Reading side-chain changes in a minibinder for nucleoside 2-deoxyribosyltransferase

The target is a bacterial nucleoside 2-deoxyribosyltransferase.

Target sequence: MAMSEDQKECFVIMPISDAEGYDKGHFTRVYYDIIKPAVESAGHKPIRADEVVSSNLIQLDIVERLIYAPLAICDISSRNPNVFYELGIRHAFNKPVVLMKDNVTPNAFDISSFRYIEYTKEMGYRDVTSAIKQLKEFILSTVNDWNIDKGVNSIIKLLPDNKENPTNLISEFILQEAQQLCKDLNSKNLFLLEDLFKDRLNSLEQLCITKSDKLVCEYLRSKFHFQYKNQIFISE

Starting binder sequence: DKIRESIRNWEKIRRRYARLLKKLDEEFERAILAGDVDRAEETLREYQRKLREFDRARDKFKKELRRLIREEAERRRR

Backbone model:
Amino acid sequence: MAMSEDQKECFVIMPISDAEGYDKGHFTRVYYDIIKPAVESAGHKPIRADEVVSSNLIQLDIVERLIYAPLAICDISSRNPNVFYELGIRHAFNKPVVLMKDNVTPNAFDISSFRYIEYTKEMGYRDVTSAIKQLKEFILSTVNDWNIDKGVNSIIKLLPDNKENPTNLISEFILQEAQQLCKDLNSKNLFLLEDLFKDRLNSLEQLCITKSDKLVCEYLRSKFHFQYKNQIFISE
Amino acid sequence: DKIRESIRNWEKIRRRYARLLKKLDEEFERAILAGDVDRAEETLREYQRKLREFDRARDKFKKELRRLIREEAERRRR
């Protein structure tokens, strides 16, 4: 009885839908073949986002788990925007997270500053076995470090070879989304996309950590104001 | 007539601000990519200042256009 109550949840932040350049069902295989075995062997219970998710970007249940789950795993492979949004929320609440990335997803600058594992997209038997072992070890290490009053984010700050901002992963995501939003703002259908722009911009503002992040978000809001006023007045 | 001239003058102003703001877009992007936070902030504040100038010019034109339309409508009733 006491043993089953000691098992702690591990929220799994990962792509759920198929991504460009990946076979159908790829990320479901990553979950069942790598993440779930590693999490369970470390003594935790994995909860994947699709077990509580509708098609919306954020649900209360997802946000609650991002805030309160004692451990999280985040697979940033394919650079899925929803994954980075959830990672940003997790980071903002200063809660433990273990990162993982496949070998074909480009590095977000100096990702070596983060505690993460790399696995092979092809998921060969030996590569999968190695990924499970590494992920388990990182889970146990992360839980141990957190219990002695050091968070993963504090460890990142102790890596002197990284001269870049320790939040580079999130800042790079914000910059990439800003570039996409700017591309969408040049669209002929600005009136049809207004609510979408506002929702995406509000989501990006929640992720802003550095002054540079905040300046980019403030700039996007000013740019949207100009494009909207410049076009809307003529039609009014 | 006066309405057409007012619209043509506004189009000149609108295009001038569009060119100025595009130049500031490029400067802001360069500053962000270079990690120059102070320059990025300075450029953003200039962008916002020009945007307020644009808004004032737009409001002035909108007010003038309404007046001209009202005057033309009254002229046609008489």
């Amino acid at each position: 009885m006491a043993m089953s109550e000691d098992q702690k949840e591990c929220f799994v932040i990962m792509p759920i839908s198929d991504a460009e350049g990946y076979d159908k069902g790829h990320f479901t295989r990553v979950y069942y073949d790598i993440i779930k075995p590693a999490v369970e062997s470390a003594g935790h219970k994995p909860i994947r986002a699709d077990e509580v998710v509708s098609s919306n970007l954020i649900q209360l249940d997802i946000v609650e788990r991002l805030i309160y789950a004692p451990l999280a795993i985040c697979d940033i492979s394919s650079r899925n925007p929803n994954v980075f949004y959830e990672l940003g929320i997790r980071h903002a609440f200063n809660k433990p997270v273990v990162l993982m990335k496949d070998n074909v997803t480009p590095n977000a600058f100096d990702i070596s500053s983060f505690r993460y594992i790399e696995y092979t997209k092809e998921m060969g038997y030996r590569d999968v076995t190695s990924a499970i072992k590494q992920l388990k070890e990182f889970i146990l290490s992360t839980v141990n470090d957190w219990n002695i009053d050091k968070g993963v984010n504090s460890i990142i700050k102790l890596l002197p070879d990284n001269k870049e901002n320790p939040t580079n992963l999130i800042s790079e995501f914000i910059l990439q989304e800003a570039q996409q939003l700017c591309k969408d703002l040049n669209s002929k259908n600005l009136f049809l996309l207004e609510d979408l722009f506002k929702d995406r911009l509000n989501s990006l503002e929640q992720l802003c950590i550095t002054k540079s992040d905040k300046l980019v978000c403030e700039y996007l809001r000013s740019k949207f104001h100009f494009q909207y006023k410049n076009q809307i007045f003529i039609s009014e | 007539d006066k309405i057409r001239e007012s619209i043509r003058n506004w189009e000149k102003i609108r295009r001038r601000y569009a060119r100025l703001l595009k130049k500031l877009d490029e400067e802001f992007e360069r500053a962000i990519l270079a990690g120059d936070v102070d320059r990025a902030e300075e450029t953003l504040r200039e962008y916002q200042r020009k945007l307020r100038e644009f808004d004032r010019a737009r409001d002035k034109f909108k007010k003038e256009l309404r007046r001209l339309i009202r005057e033309e409508a009254e002229r046609r009733r008489r």

Nothing here is measured in a lab: every structure and every outcome is a computational prediction.

The first design makes the replacements V37A and E41M in the binder's second helix. Val37 packs against the target's Lys211, while Glu41 forms a salt bridge with that lysine and touches Leu215. Carrying both, the binder is predicted to bind far worse than the starting design. No reliable pose emerges. Lys211 may need its charged partner, its nonpolar neighbour or both.

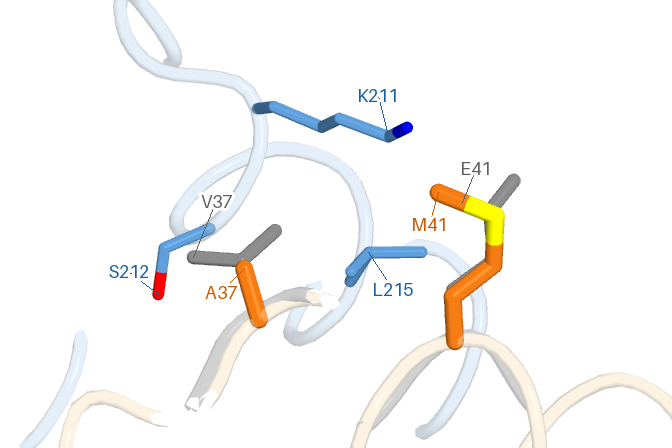
E41M and V37A, laid onto the earlier pose near the target's Lys211, Ser212 and Leu215, with old side chains gray, new ones orange and target residues blue. In every panel, a dashed line is a polar contact in that particular model; only those that persist from model to model count as bonds in the text.

Next, the binder is altered by D25M in the first helix, where Asp25 hydrogen-bonds to the target's Tyr219 and pairs with Lys223. Its predicted grip loosens, and the model cannot place it confidently. Methionine may be too long for this spot, and it supplies no charge for the lysine.

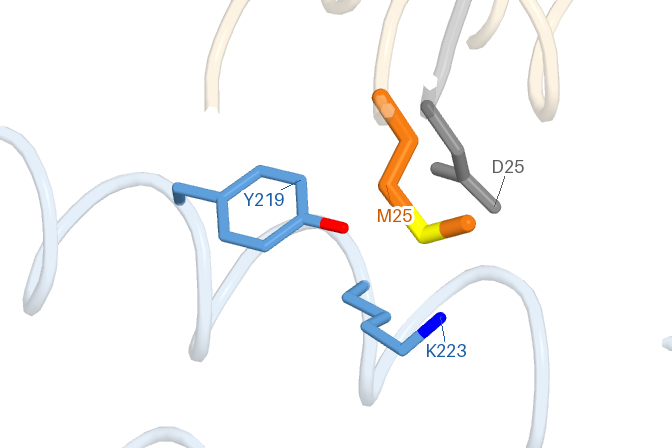
D25M beside the target's Tyr219 and Lys223.

V37F and Y47E replace the binder's Val37, which rests on the target's Lys211, and Tyr47, which lies against Tyr219, Ser222 and Lys223. Per the model, the pair probably lowers affinity. The pose is uncertain, but glutamate cannot offer a tyrosine's broad packing surface, and phenylalanine could crowd the lysine.

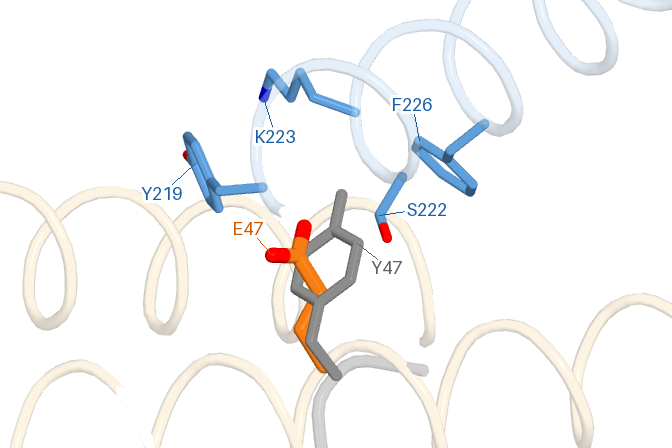
Y47E with the target's Tyr219, Ser222, Lys223 and Phe226.

A40S and L44F both fall in the second helix. The binder's Ala40 grazes the target's Leu215, and Leu44 nestles among Leu215, Glu218 and Tyr219. The predicted result is a large setback, with no dependable pose. A rigid ring may not fit the leucine's space, though the polar serine could contribute.

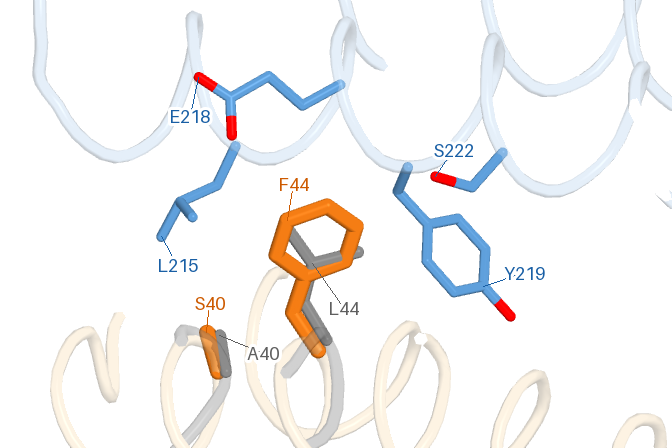
L44F and A40S near the target's Leu215, Glu218, Tyr219 and Ser222.

L33S changes a binder leucine that brushes the target's Leu175, and L44R changes the one seated against Leu215, Glu218 and Tyr219. With these, the binder is expected to bind far worse than the best design so far. Its placement is unresolved. Arginine could in principle pair with Glu218, but burying a charge and giving up two leucines likely costs more.

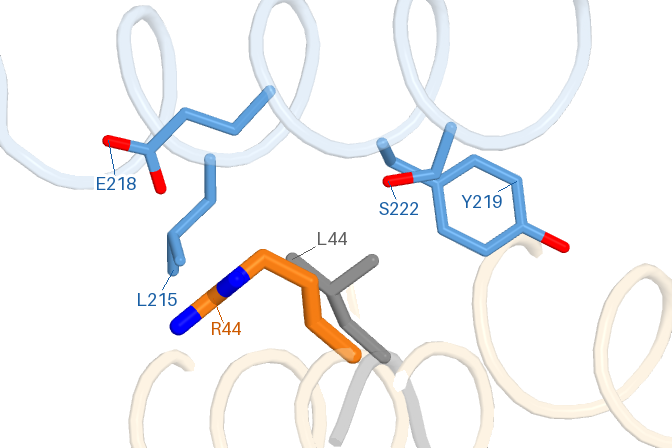
L44R among the target's Leu215, Glu218, Tyr219 and Ser222.

In K62L, the binder exchanges a lysine that only skims the target's Phe233. Its modelled grip stays about as it was. Leucine does pack on the ring, but a contact at the edge of the interface apparently adds little. The starting design remains the best so far.

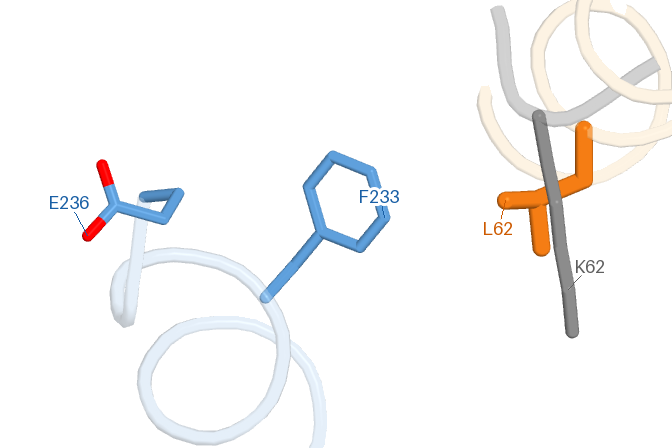
K62L near the target's Phe233 and Glu236.

R14N replaces a binder arginine that packs on and hydrogen-bonds to the target's Asn230, while L44Q again alters the leucine facing Leu215, Glu218 and Tyr219. The model suggests a sharp fall in affinity and finds no convincing pose. Three different replacements of Leu44 now accompany large losses, which points to a need for aliphatic packing there, although none is tested alone.

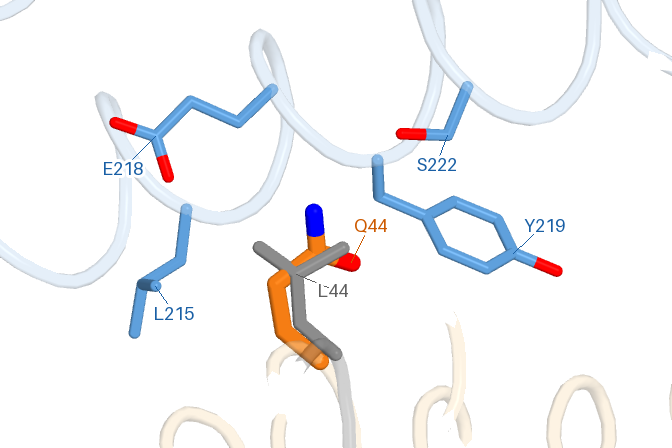
L44Q facing the target's Leu215, Glu218, Tyr219 and Ser222.

L21E and E29F lie in the binder's first helix. Leu21 packs on the target's Phe226, and Glu29 has no steady partner. The predicted result is an improvement, and both are carried forward. The pose shifts, and Glu21 keeps the Phe226 contact while adding a salt bridge to Lys223 and a hydrogen bond to Gln227. Phe29 reaches the target's Leu175, Ala178, Gln179, Cys182 and Tyr219. Covering this largely nonpolar patch and pairing the lysine are both plausible gains, and their shares cannot be separated.

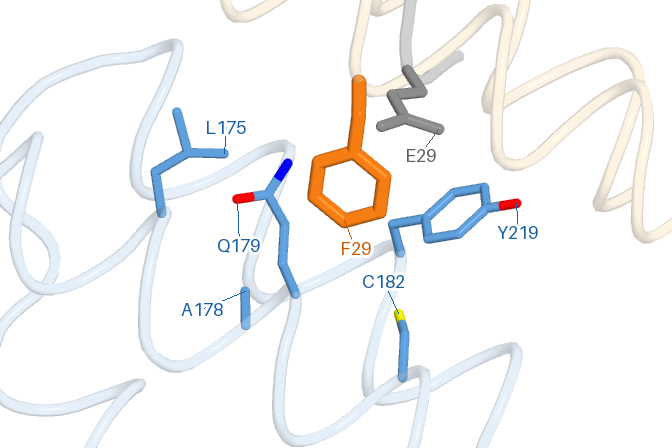
E29F with the target's Leu175, Ala178, Gln179, Cys182 and Tyr219.

F29H and V37A change the binder's ring on that patch and its valine against the target's Lys211. Carrying them, the binder is predicted to bind far worse than the best design so far. No trustworthy pose is found. The more polar histidine may suit the patch poorly, but V37A has now appeared in two large losses and could also be responsible.

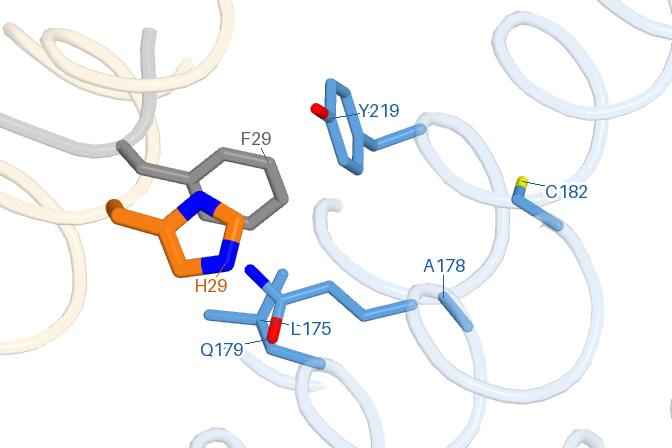
F29H near the target's Leu175, Ala178, Gln179, Cys182 and Tyr219.

The binder is next altered by A18V, at a first-helix alanine with no lasting target contact. Its computed grip tightens, and the replacement is kept. Val18 lightly touches the target's Phe226 and Asn230. Elsewhere, the binder's Leu51 regains contact with His225 and Arg58 hydrogen-bonds to the backbone of Lys229, while a few contacts fade, including Glu21's bond to Gln227. The slightly larger side chain may fill a gap and help seat this end of the binder.

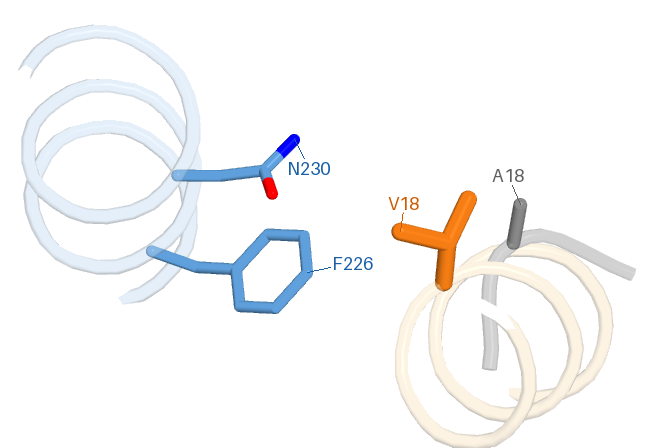
A18V beside the target's Phe226 and Asn230.

E11N changes a binder residue with no steady target contact, and D25G removes the side chain that engages the target's Tyr219 and Lys223. Per the model, the pair probably boosts affinity, and both are carried forward. Asn11 finds no partner and Gly25 only grazes Tyr219, so the contacts do not explain the gain. Perhaps Asp25 is dispensable now that Glu21 pairs with Lys223, whereas the earlier methionine added bulk and left that lysine without its partner.

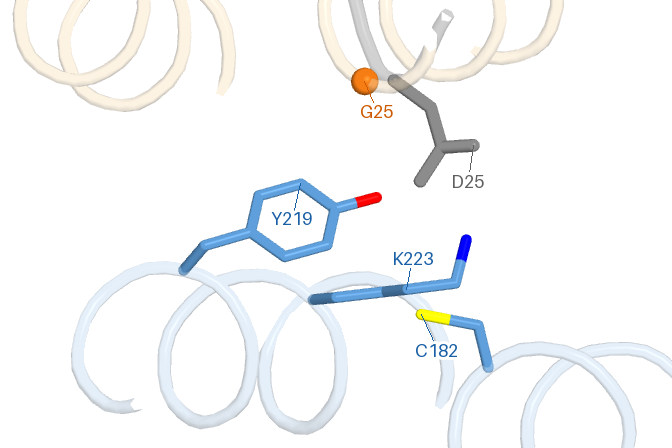
D25G near the target's Cys182, Tyr219 and Lys223.

W10Y swaps the binder's tryptophan on the target's Phe233 for a smaller aromatic residue. The prediction is a setback. Tyr10 still meets Phe233, but the binder's Tyr47 loses Lys223, Phe54 loses Asn230, and Arg58 loses its hydrogen bond to Lys229. The larger ring may help hold the whole interface in position.

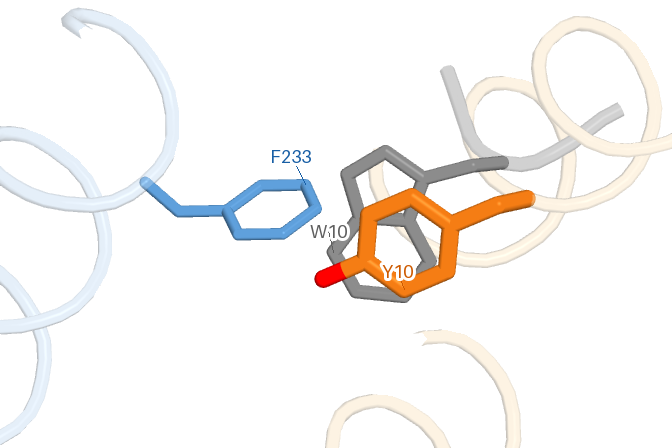
W10Y against the target's Phe233.

F54R and F61P replace two rings in the binder's second helix, Phe54 on the target's Phe226 and Asn230, and Phe61 on Phe233. This binder is expected to bind worse than the best design so far. Arg54 still packs on Phe226 and hydrogen-bonds to Asn230, but Pro61 makes no stable contact. Lost aromatic packing and proline's tendency to disrupt helices are both likely costs.

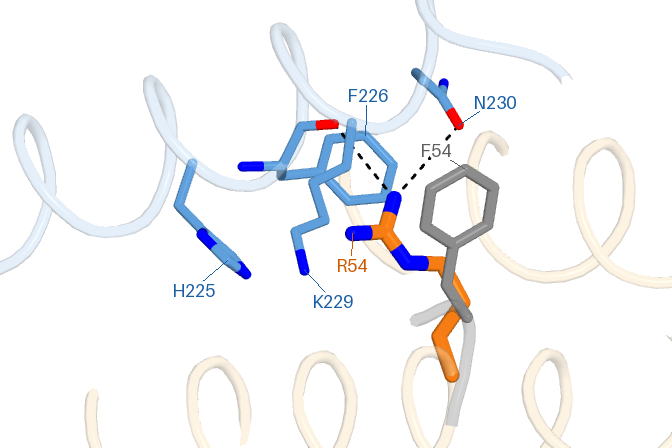
F54R among the target's His225, Phe226, Lys229 and Asn230.

With R14L and A40V, the binder changes its arginine on the target's Asn230 and the alanine just touching Leu215. Its predicted grip loosens greatly. Leu14 packs on Ile232 and Val40 on Leu215, but the pose shifts, separating the binder's Phe29 from Ala178 and Val37 from Lys211. The new nonpolar contacts seem to come at the expense of the overall fit.

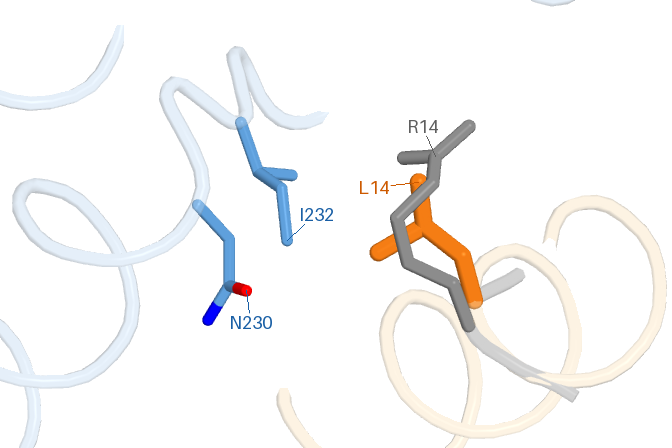
R14L near the target's Asn230 and Ile232, with the old binder laid onto the new pose.

E21L restores the binder's original leucine in place of the glutamate touching the target's Lys223 and Phe226. Alongside it, F29V shrinks the residue covering Leu175, Ala178, Cys182 and Tyr219. The model indicates much lower affinity. Leu21 retains only Phe226, and Val29 has no steady contact. With Asp25 already gone, Lys223 has neither of its acidic partners, which probably compounds the uncovering of the patch.

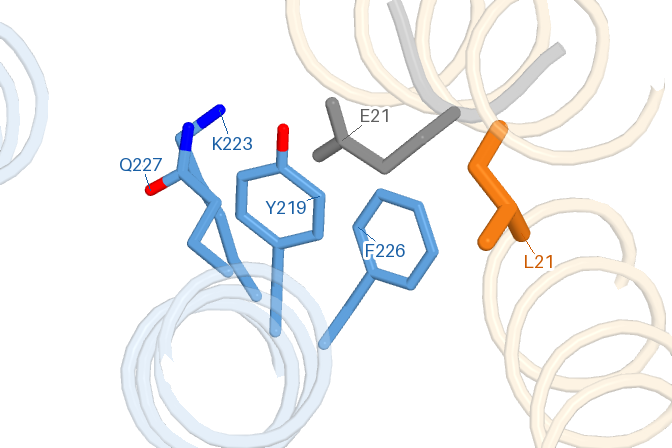
E21L with the target's Tyr219, Lys223, Phe226 and Gln227.

D55W and K62V replace the binder's Asp55, hydrogen-bonded to the target's His225, and Lys62, which now packs on Phe233. The computed outcome is a setback. Trp55 spreads over His225, Phe226 and Asn230, but Val62 loses Phe233, and the binder's Arg14, Tyr47 and Arg58 each lose an interaction. The bulky ring may wedge neighbouring residues away from their partners.

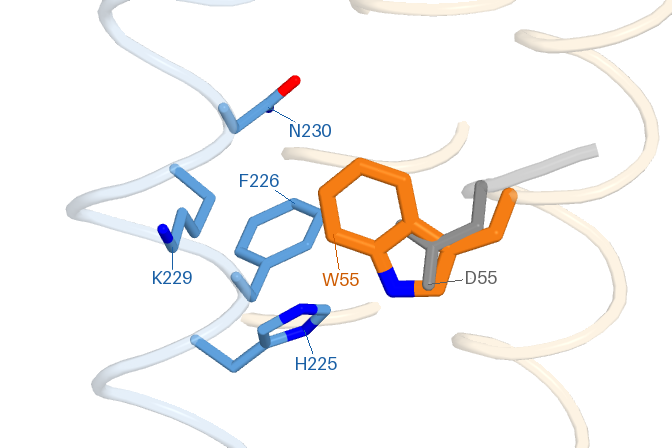
D55W near the target's His225, Phe226, Lys229 and Asn230.

F29I revisits the binder's ring on the target's Leu175, Ala178, Cys182 and Tyr219, and T43V changes a threonine without a steady partner. Carrying both, the binder is predicted to bind worse than the best design so far. The pose shifts, Ile29 reaches only Tyr219, and Val43 stays out of contact. Being nonpolar is apparently not enough at position 29, where phenylalanine's reach seems to matter too.

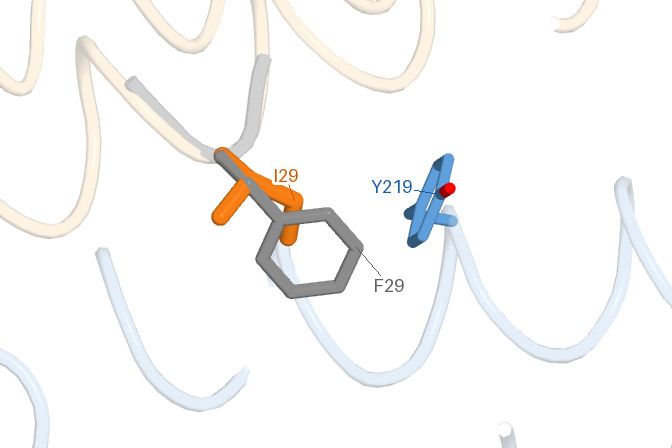
F29I beside the target's Tyr219, with the old binder laid onto the new pose.

L44F and D55H alter the binder's leucine against the target's Leu215, Glu218 and Tyr219, and its aspartate bonded to His225. The modelled grip becomes far looser. Phe44 loses Leu215, His55 merely brushes Lys229, and the binder's Gln48 gives up its hydrogen bonds to Glu218 and Ser222. The ring plausibly disturbs that neighbouring polar network, although the lost His225 bond may also count.

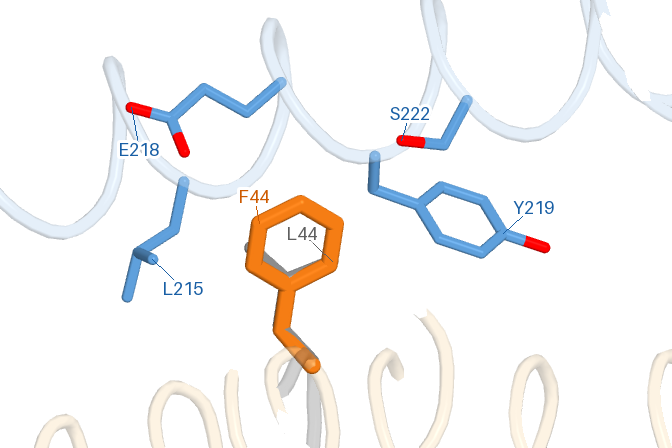
L44F among the target's Leu215, Glu218, Tyr219 and Ser222.

The best design overall is the one completed by E11N and D25G, which also carries A18V, L21E and E29F. It is predicted to bind far better than the starting design, with a confidently modelled interface.

Final binder sequence: DKIRESIRNWNKIRRRYVRLEKKLGEEFFRAILAGDVDRAEETLREYQRKLREFDRARDKFKKELRRLIREEAERRRR

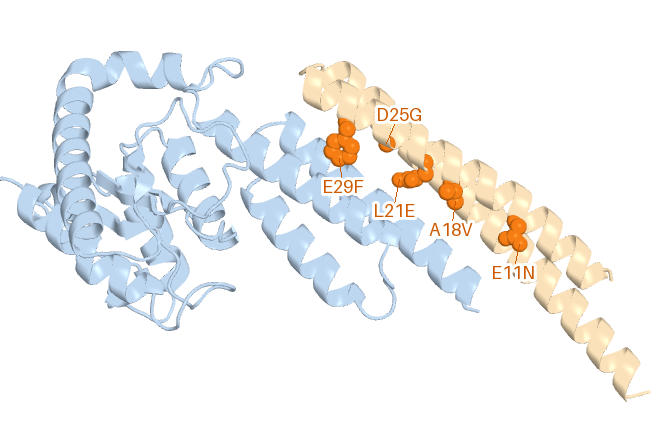
The whole final complex, with the target pale blue, the binder pale orange and the side chains that differ from the start as orange spheres.

For this target, the predictions favor a nonpolar core bordered by matched polar groups, though many preferences rest on paired replacements. The binder's Phe28, Leu44 and Tyr47 surround the target's Tyr219, and Phe29 extends that core over Leu175, Ala178 and Cys182. Further along, the binder's Val18, Leu51 and Phe54 meet Phe226, while Trp10 and Phe61 meet Phe233. Around these, the favored design places Glu21 at the target's Lys223, Val37 and Glu41 at Lys211, Arg45 and Gln48 at Glu218, Asp55 at His225, Arg14 at Asn230 and Arg58 at Lys229. Position 25 can be as small as glycine when Glu21 is present, and position 62 tolerates leucine.

The predictions argue against aromatic or polar residues at binder position 44, smaller or more polar ones at 29, a smaller ring at 10, rings at 55, proline within the second helix, and leaving the target's Lys211 or Lys223 without an acidic partner. They favor added nonpolar bulk where it fills open space and leaves the neighbouring contacts largely intact.